Q: The target is a DUF2508 domain-containing protein from Oscillospiraceae, and the binder is a nanobody, numbered sequentially along its chain.

Target: MKEAFGPADNIADGKMYLRLAADMDNRIAELRDRFNSTGDMQFYYKIQELKKIRREHRDTAALLLRRGELREREKAGKGEHCR

Starting binder: QVQLVESGGGLVQAGGTLKLSCAASGSWYLITSMAWYRQAPGKQRELVASITSGGSTNYADSVKGRFTISKDNAENTLYLRMNSLKPEDTAVYYCKARAFEGLRGYYYWGQGTQVTVSS

Modelled complex:
Amino acid sequence: MKEAFGPADNIADGKMYLRLAADMDNRIAELRDRFNSTGDMQFYYKIQELKKIRREHRDTAALLLRRGELREREKAGKGEHCR
Amino acid sequence: QVQLVESGGGLVQAGGTLKLSCAASGSWYLITSMAWYRQAPGKQRELVASITSGGSTNYADSVKGRFTISKDNAENTLYLRMNSLKPEDTAVYYCKARAFEGLRGYYYWGQGTQVTVSS
Repeated sequence: MKEAFGPADNIADGKMYLRLAADMDNRIAELRDRFNSTGDMQFYYKIQELKKIRREHRDTAALLLRRGELREREKAGKGEHCR
Repeated sequence: QVQLVESGGGLVQAGGTLKLSCAASGSWYLITSMAWYRQAPGKQRELVASITSGGSTNYADSVKGRFTISKDNAENTLYLRMNSLKPEDTAVYYCKARAFEGLRGYYYWGQGTQVTVSS
């Protein structure tokens, strides 16, 4: 029950990973409030898990944006030969 | 991988209200957007509403002002609140997620939940 779709623009995908990382900030804030109000350590451990996910998203975004920038420079060099 | 499980469908009279739920599990943190689709018998599956991870929403014209898509980040659950239901809203409603898996993208579908609106 899943369907693959072709790769999107590297820059577009990189920006989407940055959004996913930013959404982790919101989730961490909500969990921090719950930890502060209850003292339940499960929220603390969940926050640490989300921080790791946030870093991974940021790293993936950086990779995709670098790849996208290199591809755009290659296109511009070929397409702007007479500029 | 992402798993999606819909619930909340049922039989309701015209003018009534239902609230559908779609629980997301697995790699939910890679979901970039979610949507509700519906399929009436003999018809193609059509988009009803969508929401991005950042909260931006979009609705089909046929449901604007009557249906509300929302999400609960703490429960990883997508909702569709359906007001002023009409017989033409009768369909199987499906939850769909767009998610990354590594550097590839996938669409994931739930099993569907039946909504039947009687006159």

How does the binder sit?

A: All structures and outcomes here come from computation, with nothing measured. The binder's CDR1 loop lies against the target's helices, with Trp28 on target Arg27 and Leu50, and Tyr29 on target Ile53. In CDR3, Phe100 covers target Asp13, Met16, Tyr17 and Leu20, while later residues run alongside the target's N-terminus. This design is the first baseline.

Q: The first round puts tyrosine in place of Phe100, proline in place of Glu101 and arginine in place of Gly105, all in CDR3. What happens?

A: The combination is predicted to be very harmful. Glu101 forms a salt bridge with target Lys2 in the baseline, and Gly105 pairs backbones with target Phe5. The variant has no reliable placement, so blame cannot be assigned.

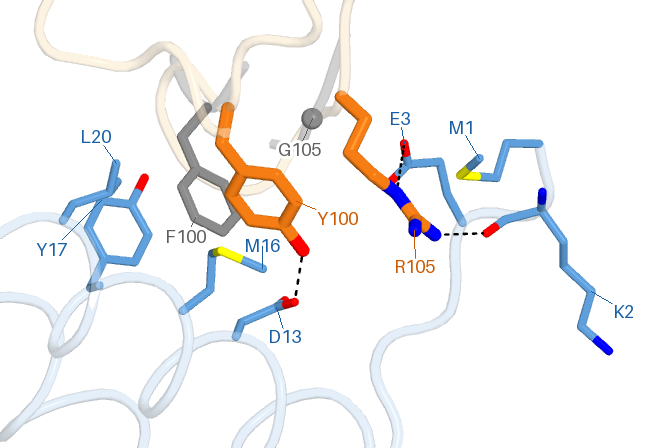
Tyrosine at 100 and arginine at 105 near target Lys2, Asp13 and Tyr17, with old side chains gray, new ones orange and the target blue. Each close-up shows one of several predicted models, with close polar atoms joined by dashes; the description keeps to bonds found in a majority of the models.

Q: What about isoleucine in place of Leu30 in CDR1, with methionine in place of Tyr107 in CDR3?

A: The prediction is again very harmful. The old side chains rest on target Tyr17 and Phe5, respectively. Both replacements are hydrophobic, yet no dependable pose emerges to explain the loss.

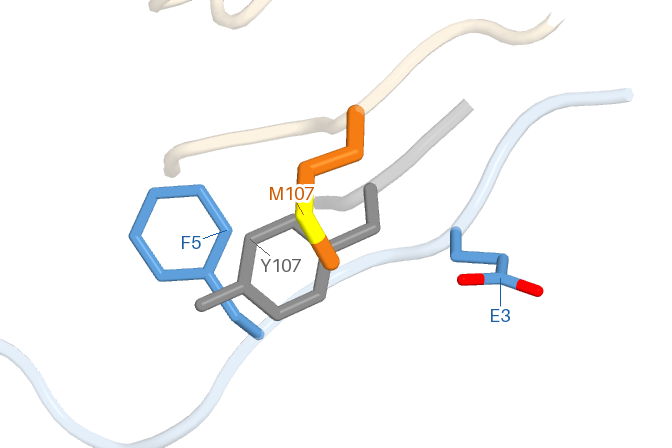
Methionine at 107 with target Glu3 and Phe5.

Q: And isoleucine in place of both Thr32 in CDR1 and Ser53 in CDR2, with aspartate in place of Tyr107?

A: These swaps are predicted to be helpful, and they enter the baseline. Where serine only grazes the target, the binder's Ile53 settles against target Arg19 and Leu20. Positions 32 and 107 keep their partners. Extra nonpolar surface around Leu20 may explain the gain.

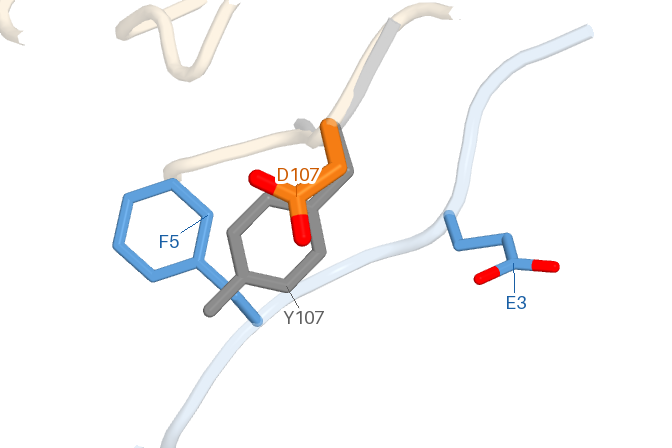
Aspartate at 107 with target Glu3 and Phe5.

Q: Next, valine in place of the binder's Ile53 and threonine in place of Glu101?

A: That pair is predicted to be harmful. The shorter valine meets target Asp23 instead of Arg19 and Leu20, and threonine loses the salt bridge to target Lys2. The binder shifts, and new salt bridges from its framework apparently fail to compensate.

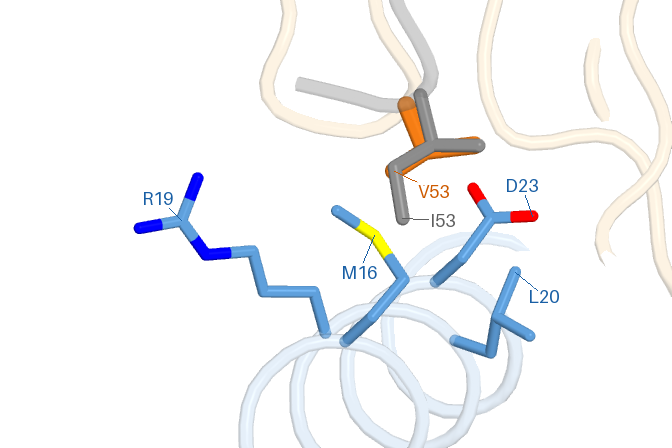
Valine at 53 with target Arg19, Leu20 and Asp23.

Q: How does CDR3 take tyrosine in place of Phe100 and asparagine in place of Tyr108?

A: The change is predicted to be helpful, and both swaps are carried forward. Tyr100 keeps the ring's packing and adds a hydrogen bond to target Asp13, a natural partner for a hydroxyl. Asn108 trades packing on target Lys2 for a hydrogen bond, and the binder's Arg104 gains contacts with target Ala4 and Gly6. Either swap could be responsible.

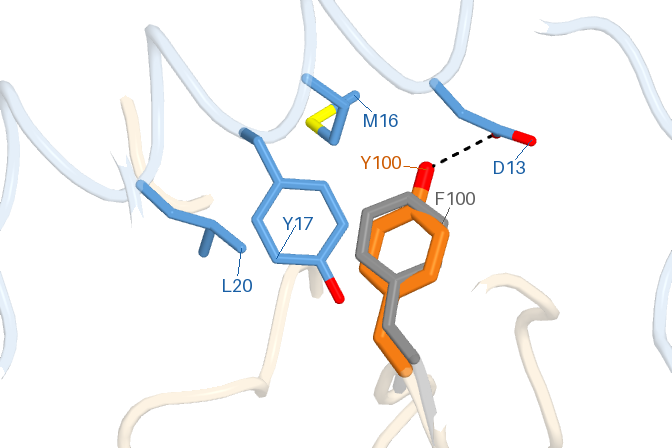
Tyrosine at 100 among target Asp13, Met16, Tyr17 and Leu20.

Q: Staying in CDR3, what of tyrosine in place of Arg98 and isoleucine in place of Leu103?

A: They are expected to be very harmful. Tyrosine loses the arginine's packing and hydrogen bond with target Phe5. Ile103 still reaches target Leu64, but the binder's Ile32 and Tyr100 both leave target Leu20, suggesting a wider disturbance.

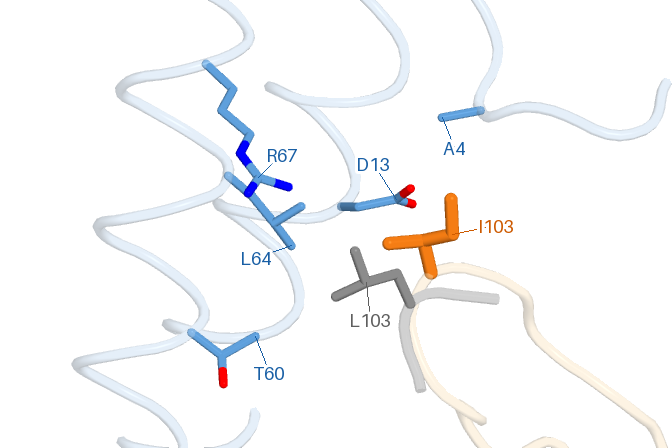
Isoleucine at 103 near target Thr60, Leu64 and Arg67.

Q: Suppose isoleucine in place of Leu103 comes with phenylalanine in place of Tyr100?

A: This too is predicted to be very harmful. Phe100 lacks the hydrogen bond to target Asp13 and slips off Leu20, while Ile103 moves from target Leu64 to Phe5. Isoleucine branches closer to the backbone than leucine, which may suit this loop poorly.

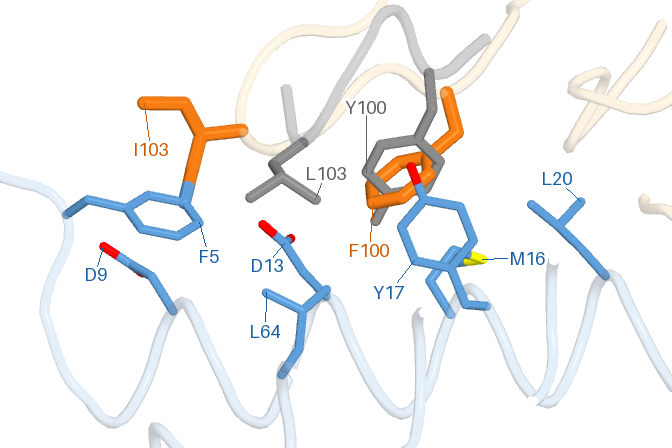
Phenylalanine at 100 and isoleucine at 103 with target Phe5, Asp13 and Leu64.

Q: What follows from serine in place of Leu30, phenylalanine in place of Tyr100 and tyrosine in place of Asn108?

A: A very harmful effect is predicted. Leu30 lies against target Tyr17 and His57, and serine, probably too small, reaches neither. The other swaps give up the hydrogen bonds to target Asp13 and Lys2.

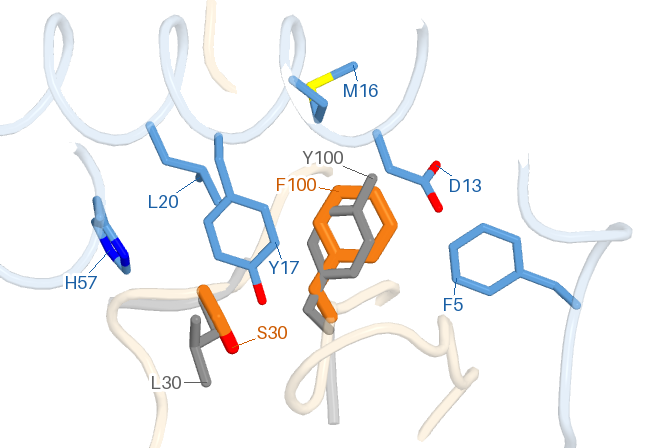
Phenylalanine at 100 and serine at 30 with target Asp13, Tyr17 and His57.

Q: And methionine in place of Arg104 with phenylalanine in place of Asp107, both in CDR3?

A: The pair comes out as harmful in the prediction. Arg104 lies against target Ala4 and Ala8 and hydrogen-bonds to the Gly6 backbone, whereas methionine only brushes Gly6. Phe107 gains contact with target Glu3 and Phe5, seemingly too little in return.

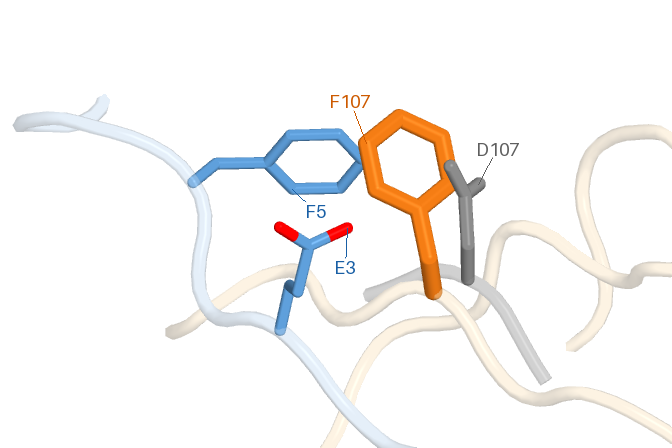
Phenylalanine at 107 with target Glu3 and Phe5.

Q: What about glutamate in place of Trp28 in CDR1 and isoleucine in place of Arg104?

A: Together they are predicted to be very harmful. No trustworthy pose results. Glutamate probably cannot replace the broad ring lying on target Met24, Arg27 and Leu50, and isoleucine's side chain cannot form hydrogen bonds as arginine's does.

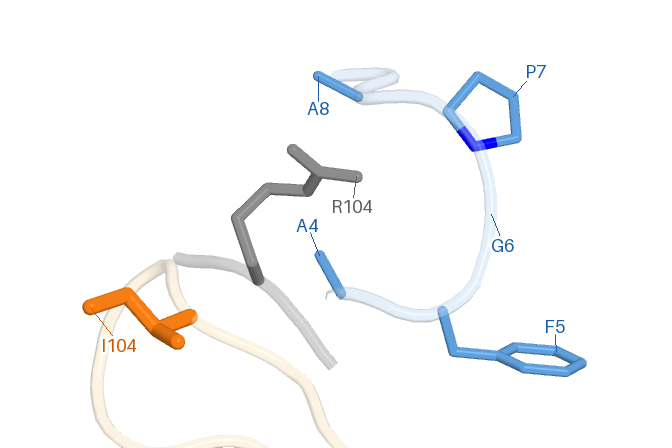
Isoleucine at 104, overlaid on the baseline pose, near target Ala4, Gly6 and Ala8.

Q: Now glycine in place of Arg104, glutamate in place of Tyr106 and tyrosine in place of Asp107?

A: The predicted effect is very harmful. Arg104 and Tyr106 lie along the target's N-terminal stretch in the baseline, but none of the new residues holds a lasting contact. The binder moves, and its Leu30 leaves target Tyr17.

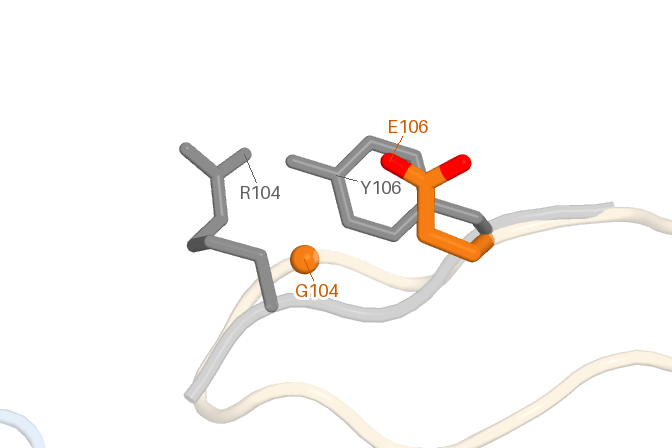
Glycine at 104 and glutamate at 106, with the old binder overlaid on the new pose.

Q: How about aspartate in place of Tyr29 in CDR1 and leucine in place of Gly102 in CDR3?

A: These are predicted to be very harmful. Asp29 keeps the contacts with target Ile53 and His57, but Leu102 trades a backbone hydrogen bond to target Tyr17 for packing on Leu63. The pose changes, taking the binder's Trp28 off target Arg27 and Leu50.

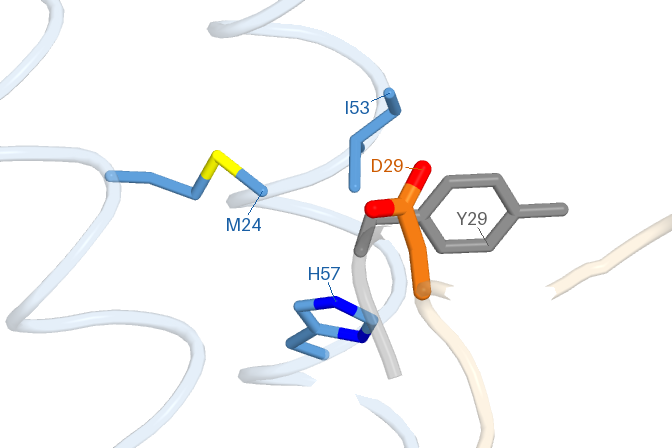
Aspartate at 29 with target Met24, Ile53 and His57.

Q: And aspartate in place of Tyr29 with phenylalanine in place of Tyr100 and leucine in place of Glu101?

A: The trio is expected to be very harmful. It removes a ring from target Ile53, a hydroxyl from Asp13 and a countercharge from Lys2. With no credible placement, their shares remain unclear.

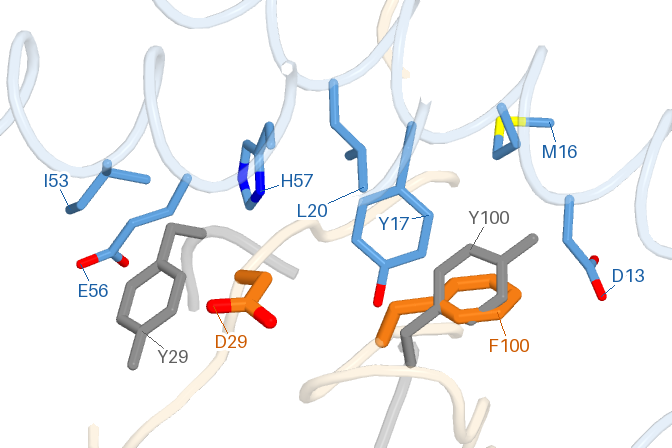
Phenylalanine at 100 and aspartate at 29, overlaid on the baseline pose, near target Asp13, Ile53 and His57.

Q: What of arginine in place of Tyr29 and lysine in place of Arg104?

A: Very harmful is the prediction here too. Arg29 retains the tyrosine's partners, but the binder shifts and Trp28 again loses its seat. Lysine holds none of Arg104's contacts, suggesting that positive charge alone is insufficient.

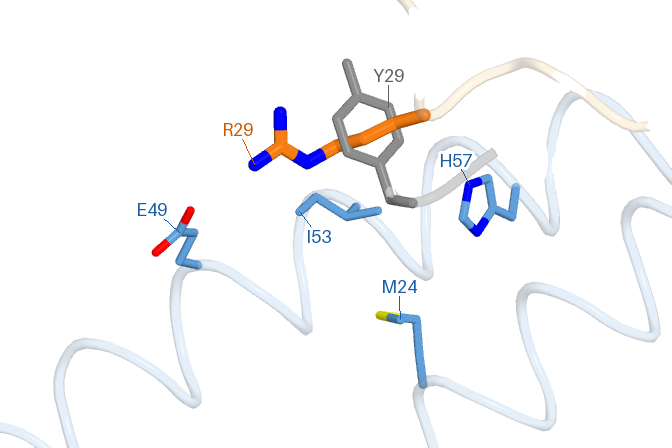
Arginine at 29 with target Glu49, Ile53 and His57.

Q: Then valine in place of Tyr29 and phenylalanine in place of Gly105?

A: The pair is predicted to be very harmful. The old residues meet target Ile53 and Phe5, respectively, but the variant finds no convincing pose. Acidic, basic and small nonpolar replacements for Tyr29 all accompany losses, hinting that its ring matters.

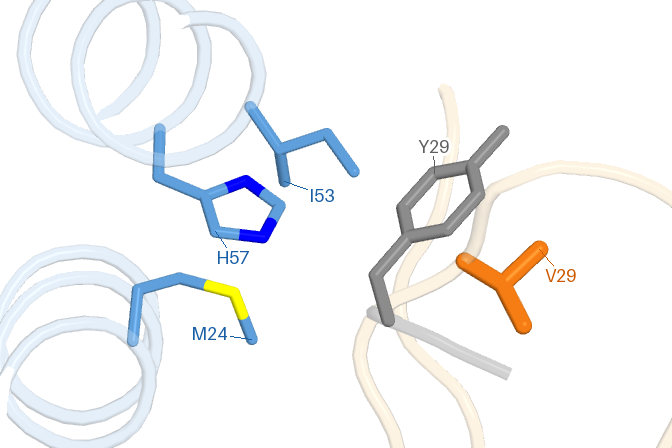
Valine at 29, overlaid on the baseline pose, near target Ile53 and His57.

Q: What if threonine returns in place of Ile32, serine in place of the binder's Ile53 and phenylalanine in place of Tyr100?

A: Going back is predicted to be very harmful. Thr32 still touches target Met16 and Leu20, but Ser53 gives up its packing and Phe100 lacks the bond to target Asp13. This supports the three baseline residues as a group.

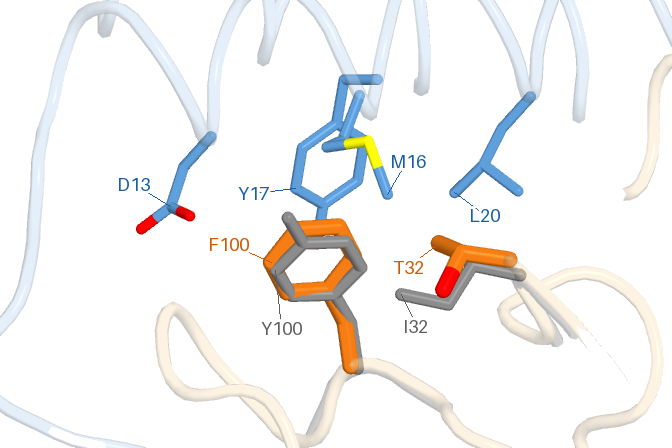
Phenylalanine at 100 and threonine at 32 with target Asp13, Met16 and Leu20.

Q: And glutamate in place of Gly54 in CDR2, with leucine in place of Gly105?

A: The swaps are predicted to be helpful and join the baseline. Glu54 forms a salt bridge with target Arg19, where glycine has no lasting contact. Leu105 loses the backbone pairing with target Phe5 and gains no partner, so the salt bridge is the likelier reason.

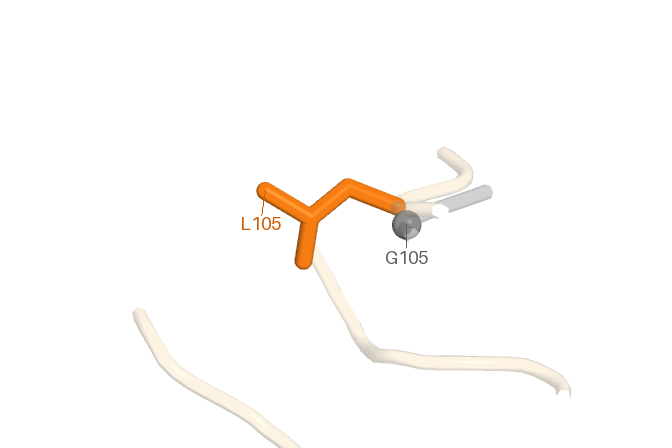
Leucine at 105, with no target residue close enough to draw.

Q: What about serine in place of the binder's Ile53, and glycine in place of both Glu54 and Leu105?

A: That is predicted to be very harmful. Ser53 hydrogen-bonds to target Asp23 and Gly105 regains target Phe5, but the packing on target Arg19 and Leu20 goes, as does the salt bridge to Arg19. The framework also loses contacts with target Glu30 and Arg34.

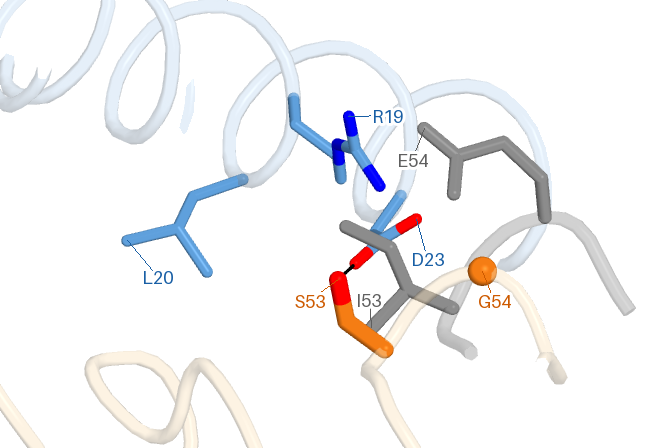
Serine at 53 and glycine at 54 with target Arg19, Leu20 and Asp23.

Q: Which design is best overall?

A: The one carrying Ile32, Ile53, Glu54, Tyr100, Leu105, Asp107 and Asn108. It is predicted to be far better than the start, with a confidently modelled interface.

Final binder: QVQLVESGGGLVQAGGTLKLSCAASGSWYLIISMAWYRQAPGKQRELVASITIEGSTNYADSVKGRFTISKDNAENTLYLRMNSLKPEDTAVYYCKARAYEGLRLYDNWGQGTQVTVSS

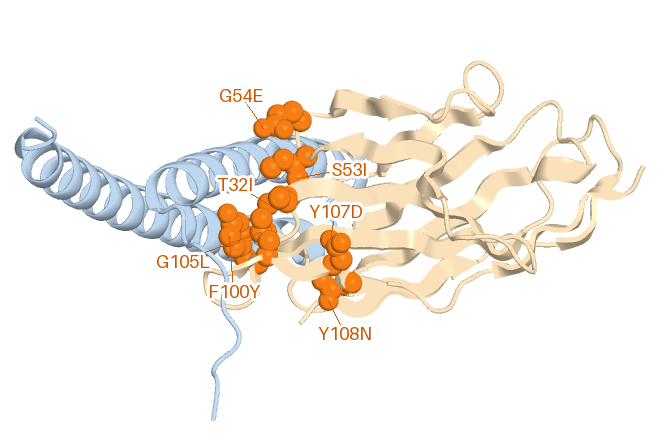
The final complex, with the target pale blue, the binder pale orange and changed side chains as orange spheres.

Q: What does this target want from a binder?

A: The predictions favor covering its helical face, though every round combines swaps, so single-residue lessons are inferences. Around target Met16, Tyr17 and Leu20, they favor hydrophobic side chains at binder positions 30, 32 and 53, and a tyrosine at 100 that also bonds to target Asp13. An acid at 54 suits target Arg19. The binder's Trp28 and Tyr29 supply rings for target Arg27, Leu50 and Ile53, and its Leu103 meets target Leu64. Polar and acidic framework residues from 72 to 76 engage target Arg27, Glu30 and Arg34.

The predictions disfavor shrinking binder positions 30 or 53, removing the rings at 28 and 29, putting isoleucine at 103 or replacing Arg104. Backbone pairing with the target's N-terminus appears dispensable, since two helpful rounds give some of it up.